# Minibinder designs against an Arboricoccus pini diguanylate cyclase (GGDEF) domain-containing protein

Target sequence: MHFFAFYDVLTGLPNRRLFLEKLLQSLEHARVINGMVAVLLLDLDRFRLINESLGFATGDQVLSAVAGRLVAQLGEQETTARLSSDEFIILVPNVGSVEAAGKMARHLLETIRSGLVLADHELSL

Starting binder: MSLFRLPYFVVDDDDDDVLPPNGSAVVSESSIFDEIVAIIRRLRDRDRDRDRDRDRFLRIVIAIVAV

Here is the predicted structure of the unmutated complex.
């Protein structure tokens, strides 16, 4: 089984295929326990500008940094995947409430925004 | 046929509270991933079009699936 069949080369995150497998598993389990699943889309609104202004190497560093911060903040139960150049998707397989999902999203935004230091540059997201 | 209700919400970086549901949809299990992604992207695009804060770099959109 090839690593690339299930993982994004740049970030090491699950790809769309692996995410779908995890999503279907989580939905089946949630049906059994009458639970709720949350899916979060994180999107880098100005990512094209970073590539155009600072070059693709810097853009790749930003993507890798965001991926690392997401993994660091999320536990083993959550799954993060890269969907496209500027989109990450997060599976939360058992969320206790809509409020809890919202709080998680705000926490992720705050953590990722707390400043990224890249070679020769400092980015605030 | 398995169908899923998708109440979905927008959470932006200026909101301190849980947002009320922005809508809901019913989708089949065979199309659920594509439908979730489509719904979330539409919400992001709508929110982006209405957003007067041009300094925003990060955005998270939430879909909750009640089964």
């Amino acid at each position: 089984m090839h690593f690339f069949a299930f993982y994004d080369v740049l970030t090491g995150l699950p790809n769309r295929r692996l995410f779908l497998e995890k999503l279907l598993q989580s939905l089946e389990h949630a049906r059994v326990i009458n639970g709720m699943v949350a899916v979060l889309l994180l999107d880098l609104d100005r990512f094209r500008l970073i590539n155009e202004s600072l070059g693709f190497a810097t853009g790749d560093q930003v993507l890798s940094a965001v991926a690392g911060r997401l993994v660091a903040q999320l536990g083993e139960q959550e799954t993060t995947a890269r969907l496209s150049s500027d989109e990450f998707i997060i599976l939360v397989p058992n969320v206790g409430s809509v409020e809890a999902a919202g709080k998680m999203a705000r926490h992720l935004l705050e953590t990722i925004r707390s400043g990224l230091v890249l070679a020769d540059h400092e980015l605030s997201l | 046929m398995s169908l899923f209700r998708l109440p979905y919400f927008v959470v932006d970086d200026d909101d301190d509270d849980v947002l009320p549901p922005n809508g809901s949809a019913v989708v089949s299990e065979s199309s659920i991933f594509d439908e979730i992604v489509a719904i979330i992207r539409r919400l992001r695009d709508r929110d982006r079009d209405r957003d007067r804060d041009r300094d925003r770099f990060l955005r998270i959109v939430i879909a909750i699936v009640a089964v």

All structures were computer models, and effects on binding were predicted by scoring their interfaces rather than measured.

## Design 1: D17Q/I60F

In the starting binder, loop residue D17 grazed target R106, and strand residue I60 lay against target L40, L42, A105 and L109. Predicted affinity hardly moved, leaving the starting binder as the current lead. Q17 still grazed R106, while F60 added target L41, I90 and L108. This hydrophobic patch apparently had room for a ring without needing one.

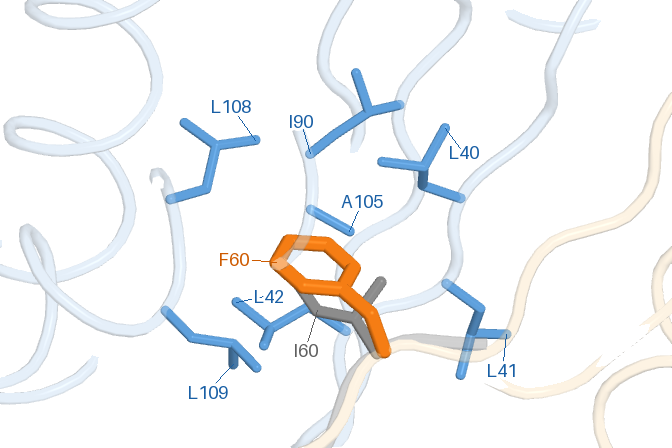
I60F near target L40, L42 and L109, with the old side chain gray, the new one orange and target residues blue. Each close-up shows one of several predicted models, with close polar atoms joined by dashes; the discussion ignores those that don't recur across predictions.

## Design 2: F33V/F57D

Helix residue F33 touched target R16, F19, L20 and L23; loop residue F57 touched target L44, R46 and I50. The pair was predicted to be harmless but was not kept. V33 held only R16 and L20. D57 retained the backbone hydrogen bond to target D45 and formed a salt bridge with R46, perhaps offsetting lost packing.

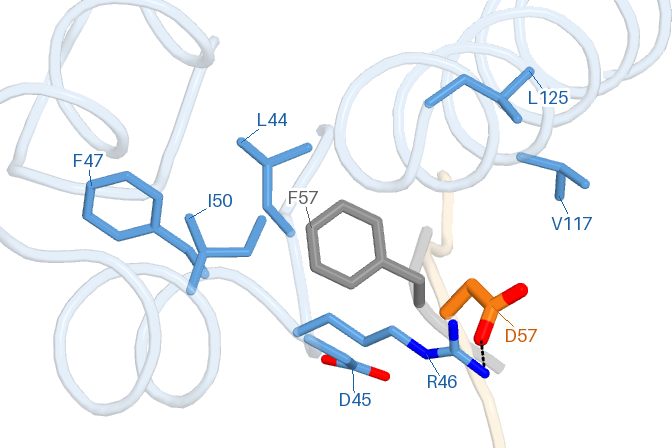
F57D beside target L44, D45, R46 and I50.

## Design 3: I32L/R44Y

On the binder helix, I32 met target L27, and R44 formed salt bridges with target D43 and E87. Predicted affinity decreased, and the changes were dropped. The binder could not be placed reliably, so new contacts were unknown. Removing a positive charge from an acidic patch was a plausible cause, though neither change was tested alone.

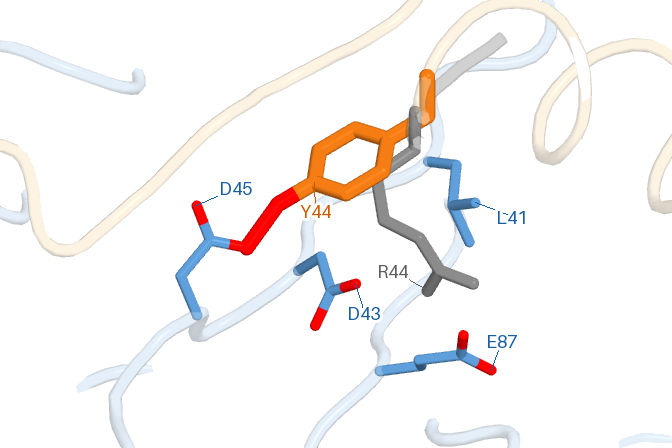
R44Y with target D43, D45 and E87.

## Design 4: D17E/I64V

D17 skimmed target R106, while strand residue I64 rested on target M36 and A38. By the score, this design tied with the current lead, which stayed. E17 had no stable contact, and V64 traded A38 for target V98, possibly an even hydrophobic exchange.

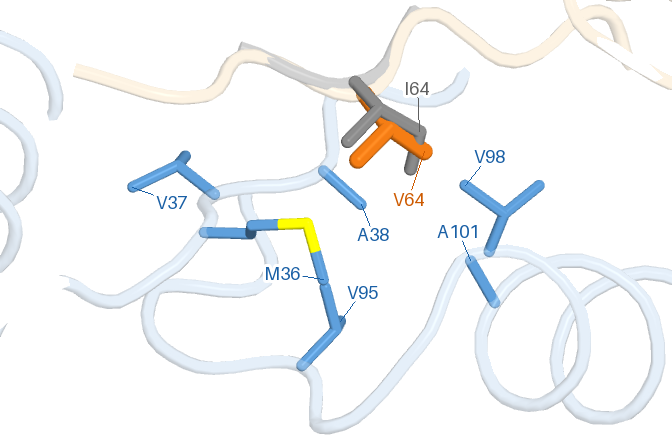
I64V among target M36, A38 and V98.

## Design 5: P7I/A66V

Neither P7, in the binder's first strand, nor A66, in its third, touched the target consistently. Predicted affinity increased sharply, making this the current lead. V66 reached target M36, I7 still made no steady contact, and binder D55 gained a salt bridge with target R46. Beta-branched residues suit strands, and replacing proline restores a backbone NH, so better-formed strands may have contributed. The two effects could not be separated.

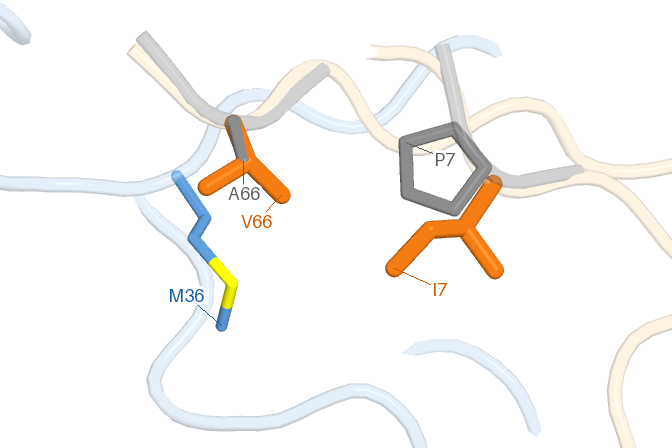
A66V and P7I, shown with target M36.

## Design 6: R41N/R56F

Helix residue R41 paired with target E87 but sat near target R16; loop residue R56 faced another like charge, target R113. The changes were predicted to be neutral and were set aside. The binder shifted: N41 lost steady contact, while F56 met target L44, R46, I50 and L125. New packing and reduced repulsion may have balanced the lost salt bridge and lost contacts with target L23, R31 and V39.

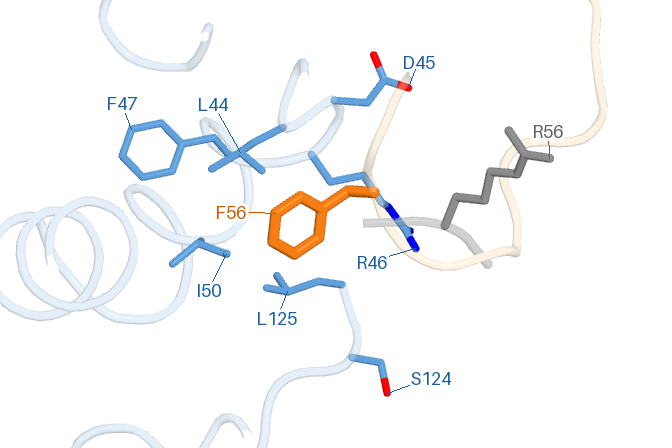
R56F near target L44, R46, I50 and L125.

## Design 7: F4M/R59I

In the binder's strands, F4 touched target L27 and R31, and R59 formed a salt bridge with target D45. Predicted affinity held steady, and the current lead remained. M4 kept only L27. I59 lost the bridge but lay against target D43 and preserved the backbone hydrogen bond to it, which may have mattered more.

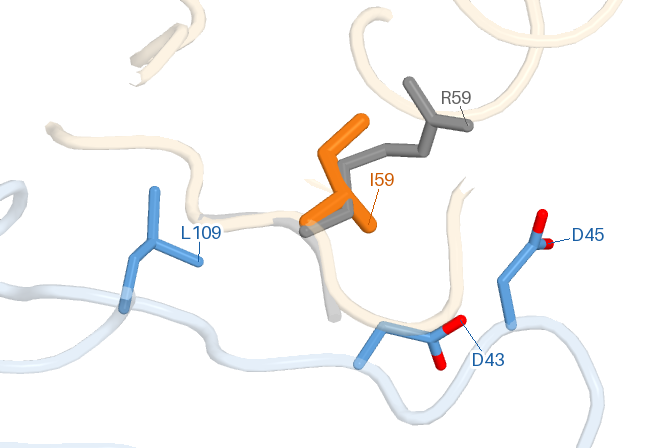
R59I beside target D43 and D45.

## Design 8: D16E/E29Q

Loop residues D16 and E29 only brushed target R106 and L24, respectively. The design was neither superior nor inferior by the score and was not adopted. E16 had no lasting contact, and Q29 hydrogen-bonded to target R31, a bond that probably competed with water.

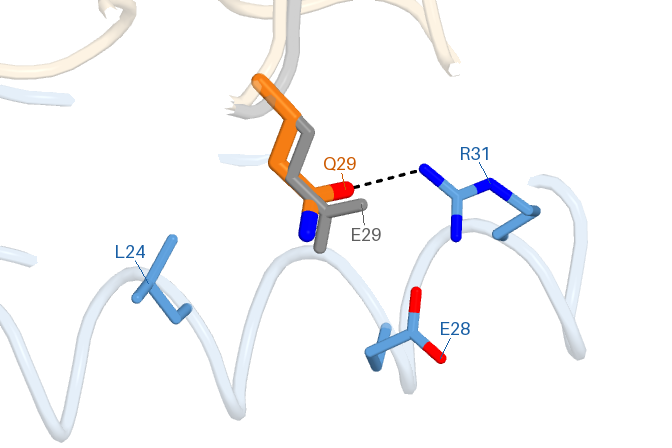
E29Q with target L24, E28 and R31.

## Design 9: F9L/R59E

First-strand residue F9 rested on target V98, while R59 paired with target D45. The changes were predicted to be harmful and were discarded. L9 scarcely reached V98, and E59 kept only its backbone bond to target D43. Since isoleucine had been tolerated at 59, a negative charge near D43 and D45, or reduced packing at 9, seemed likelier causes than the missing bridge.

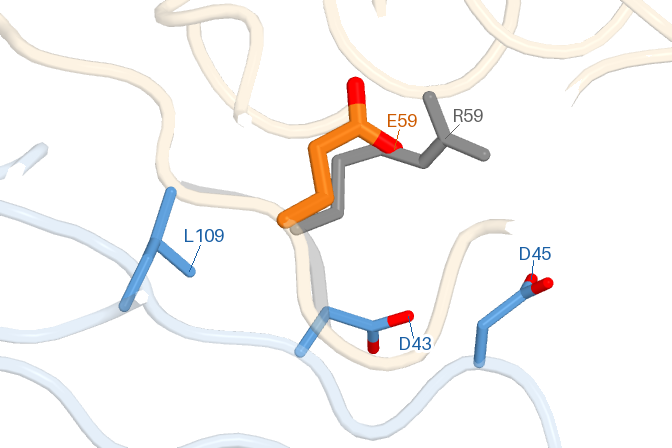
R59E next to target D43 and D45.

## Design 10: I60L/V65I

Along the third strand, I60 contacted target L40, L42, A105 and L109, and V65 touched target L27. Predicted affinity was essentially unchanged, so neither change was kept. L60 had the same partners, and I65 added packing against its backbone partner, target V37. Similar aliphatic side chains seemed interchangeable here.

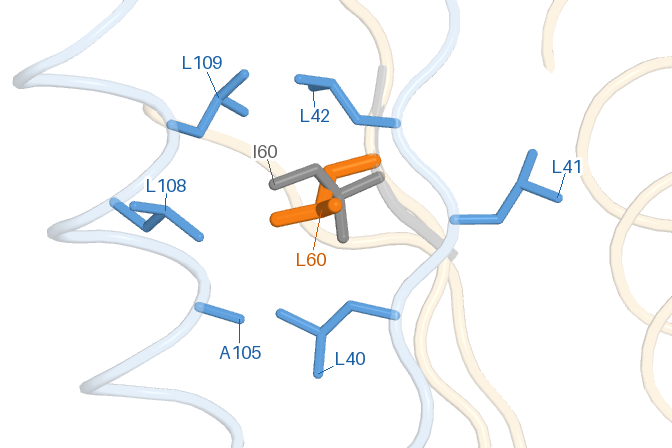
I60L among target L40, L42, A105 and L109.

## Design 11: D15Q/I64W

Loop residue D15 grazed target R106, and I64 sat against target M36, V98 and A101. The design was far inferior by the score and was dropped. Q15 made a backbone hydrogen bond to R106, while W64 exchanged A101 for target S97. Tryptophan may have been too bulky, but the contacts alone did not explain so large a decline.

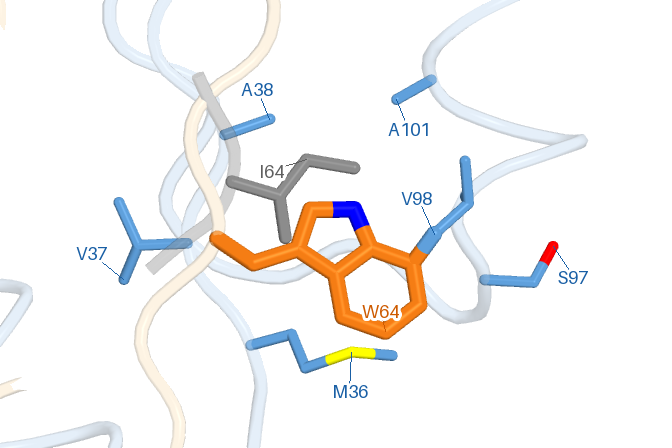
I64W near target M36, S97, V98 and A101.

## Design 12: D55P/V67S

Loop residue D55 formed a salt bridge with target R46, and terminal V67 touched target A30 and R31. The pair was predicted to be harmless, without displacing the current lead. P55 only brushed R46, and S67 kept just R31, suggesting that the lost contacts were dispensable.

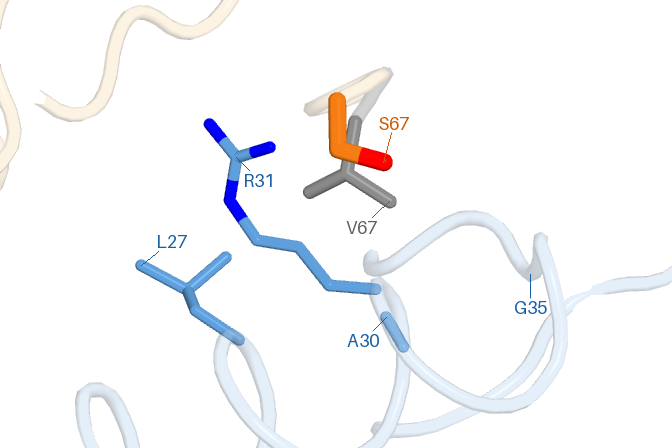
V67S beside target A30 and R31.

## Design 13: I36T/V67P

Helix residue I36 leaned on target V39, and V67 on target A30 and R31. This design was superior by the score and became the current lead. T36 and P67 kept those partners, binder I64 traded target V98 for A38, and binder D55 lost its salt bridge. The contacts offered no clear explanation; proline may have stiffened the terminus.

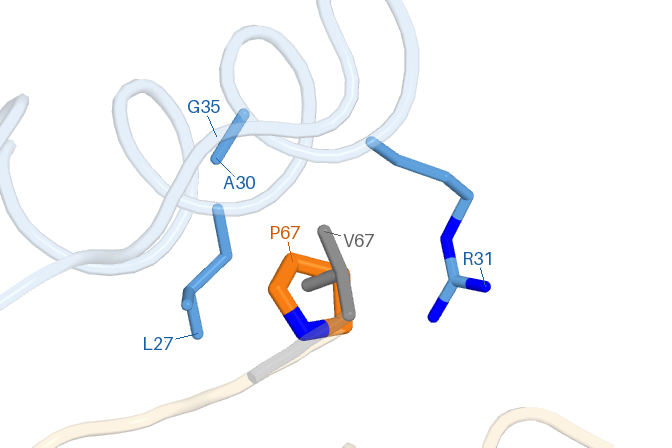
V67P with target L27, A30 and R31.

## Design 14: I40L/I64V

Helix residue I40 touched target L41, and I64 touched target M36 and A38. The changes were predicted to be helpful and entered the current lead. L40 spanned target V39 and L41, while V64 met M36 and target V98. Binder I7 and V61 gained packing, though binder I60 and I62 lost target A105. I64V had been part of a neutral pair earlier, hinting at a better fit for leucine, but the background differed.

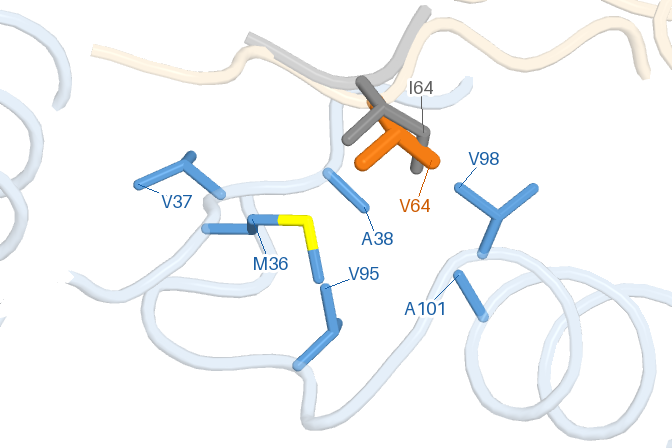
I64V near target M36, A38, V98 and A101.

## Design 15: L40F/R48E

On the helix, L40 covered target V39 and L41, and R48 formed salt bridges with target D43 and D45. Predicted affinity decreased steeply, and the current lead stood. E48 lost both bridges and sat near the like-charged D45; F40 kept L41 but left V39 for D43 and target E87. Charge repulsion and a ring crowding acidic residues could both have contributed.

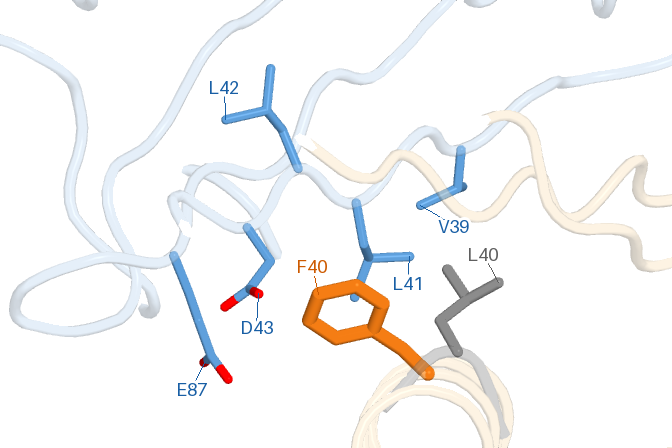
L40F among target V39, L41, D43 and E87.

## Design 16: I32V/F57L

I32 touched target L27, and F57 lay against target L44, I50, V62 and L116. The design was level by the score and was not retained. V32 kept L27, while L57 kept L116 and the backbone bond to target D45. As with aspartate earlier, the ring at 57 appeared unnecessary.

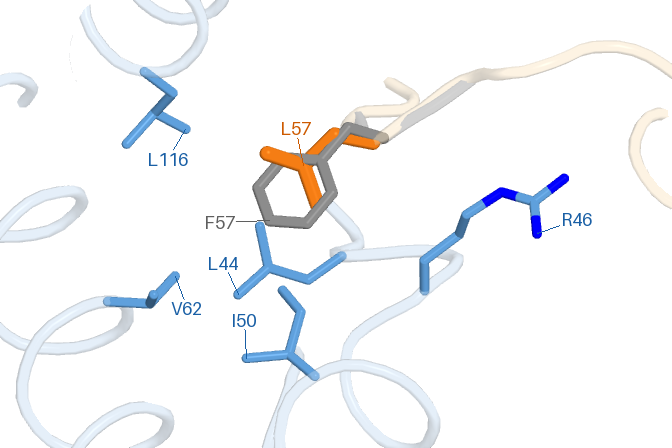
F57L near target L44, I50, V62 and L116.

## Design 17: V11I/D12S

Loop residue V11 contacted target A105 and R106, and its neighbour D12 skimmed R106. Predicted affinity stayed about the same, so the current lead was unchanged. Both replacements kept their predecessors' contacts, probably explaining the tie, although binder D13 lost target L109.

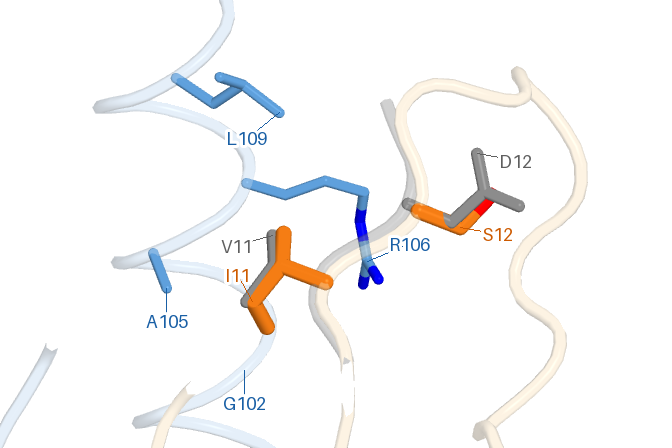
V11I and D12S beside target A105 and R106.

## Design 18: V11I/I32V

V11 rested on target A105 and R106, and I32 on target L27. The combination was predicted to be harmless but was not carried forward. I11 additionally reached target L109, and V32 kept L27. One carbon more or less seemed to matter little at these sites.

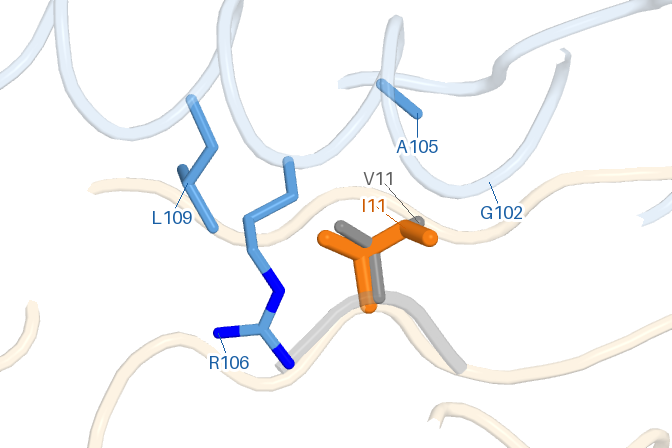
V11I with target A105, R106 and L109.

## The final design

Design 14 was best overall, carrying P7I/I36T/I40L/I64V/A66V/V67P. Its predicted affinity was far above that of the starting binder, and its interface was modelled with confidence.

Final binder: MSLFRLIYFVVDDDDDDVLPPNGSAVVSESSIFDETVAILRRLRDRDRDRDRDRDRFLRIVIAVVVP

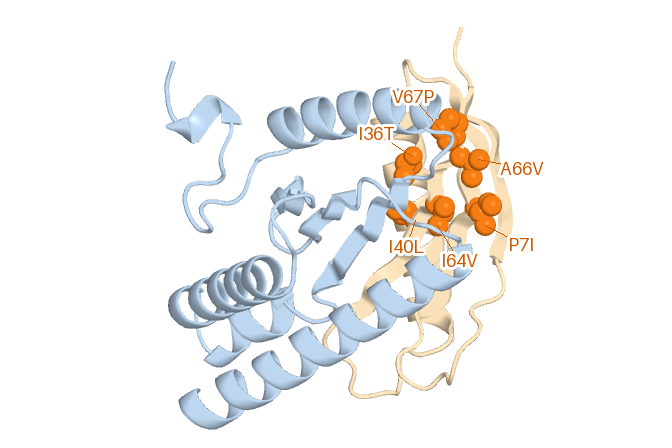
The final complex, with the target pale blue, the binder pale orange and side chains that differ from the start as orange spheres.

## What this target wants from a binder

The predictions favored a binder that extended the target's sheet, with backbone hydrogen bonds from binder positions 57, 59, 61, 63 and 65 to target D45, D43, L41, V39 and V37. Hydrophobic side chains at binder 58, 60, 62 and 64 covered the adjoining surface. The largest predicted gain came with beta-branched strand residues at 7 and 66 together; T36 with P67, and L40 with V64, added more.

On the binder helix, the favored arrangement put nonpolar residues at 32, 33 and 37, leucine at 40, and arginines at 44 and 48 facing target D43, D45 and E87. The binder loop changes tried at 11, 12, 16, 17 and 55–57 made little difference.

The predictions argued against acidic residues at binder 48 or 59, losing the arginine at 44, and bulky aromatics at 40 or 64. Each warning came from a paired change and so remained an inference.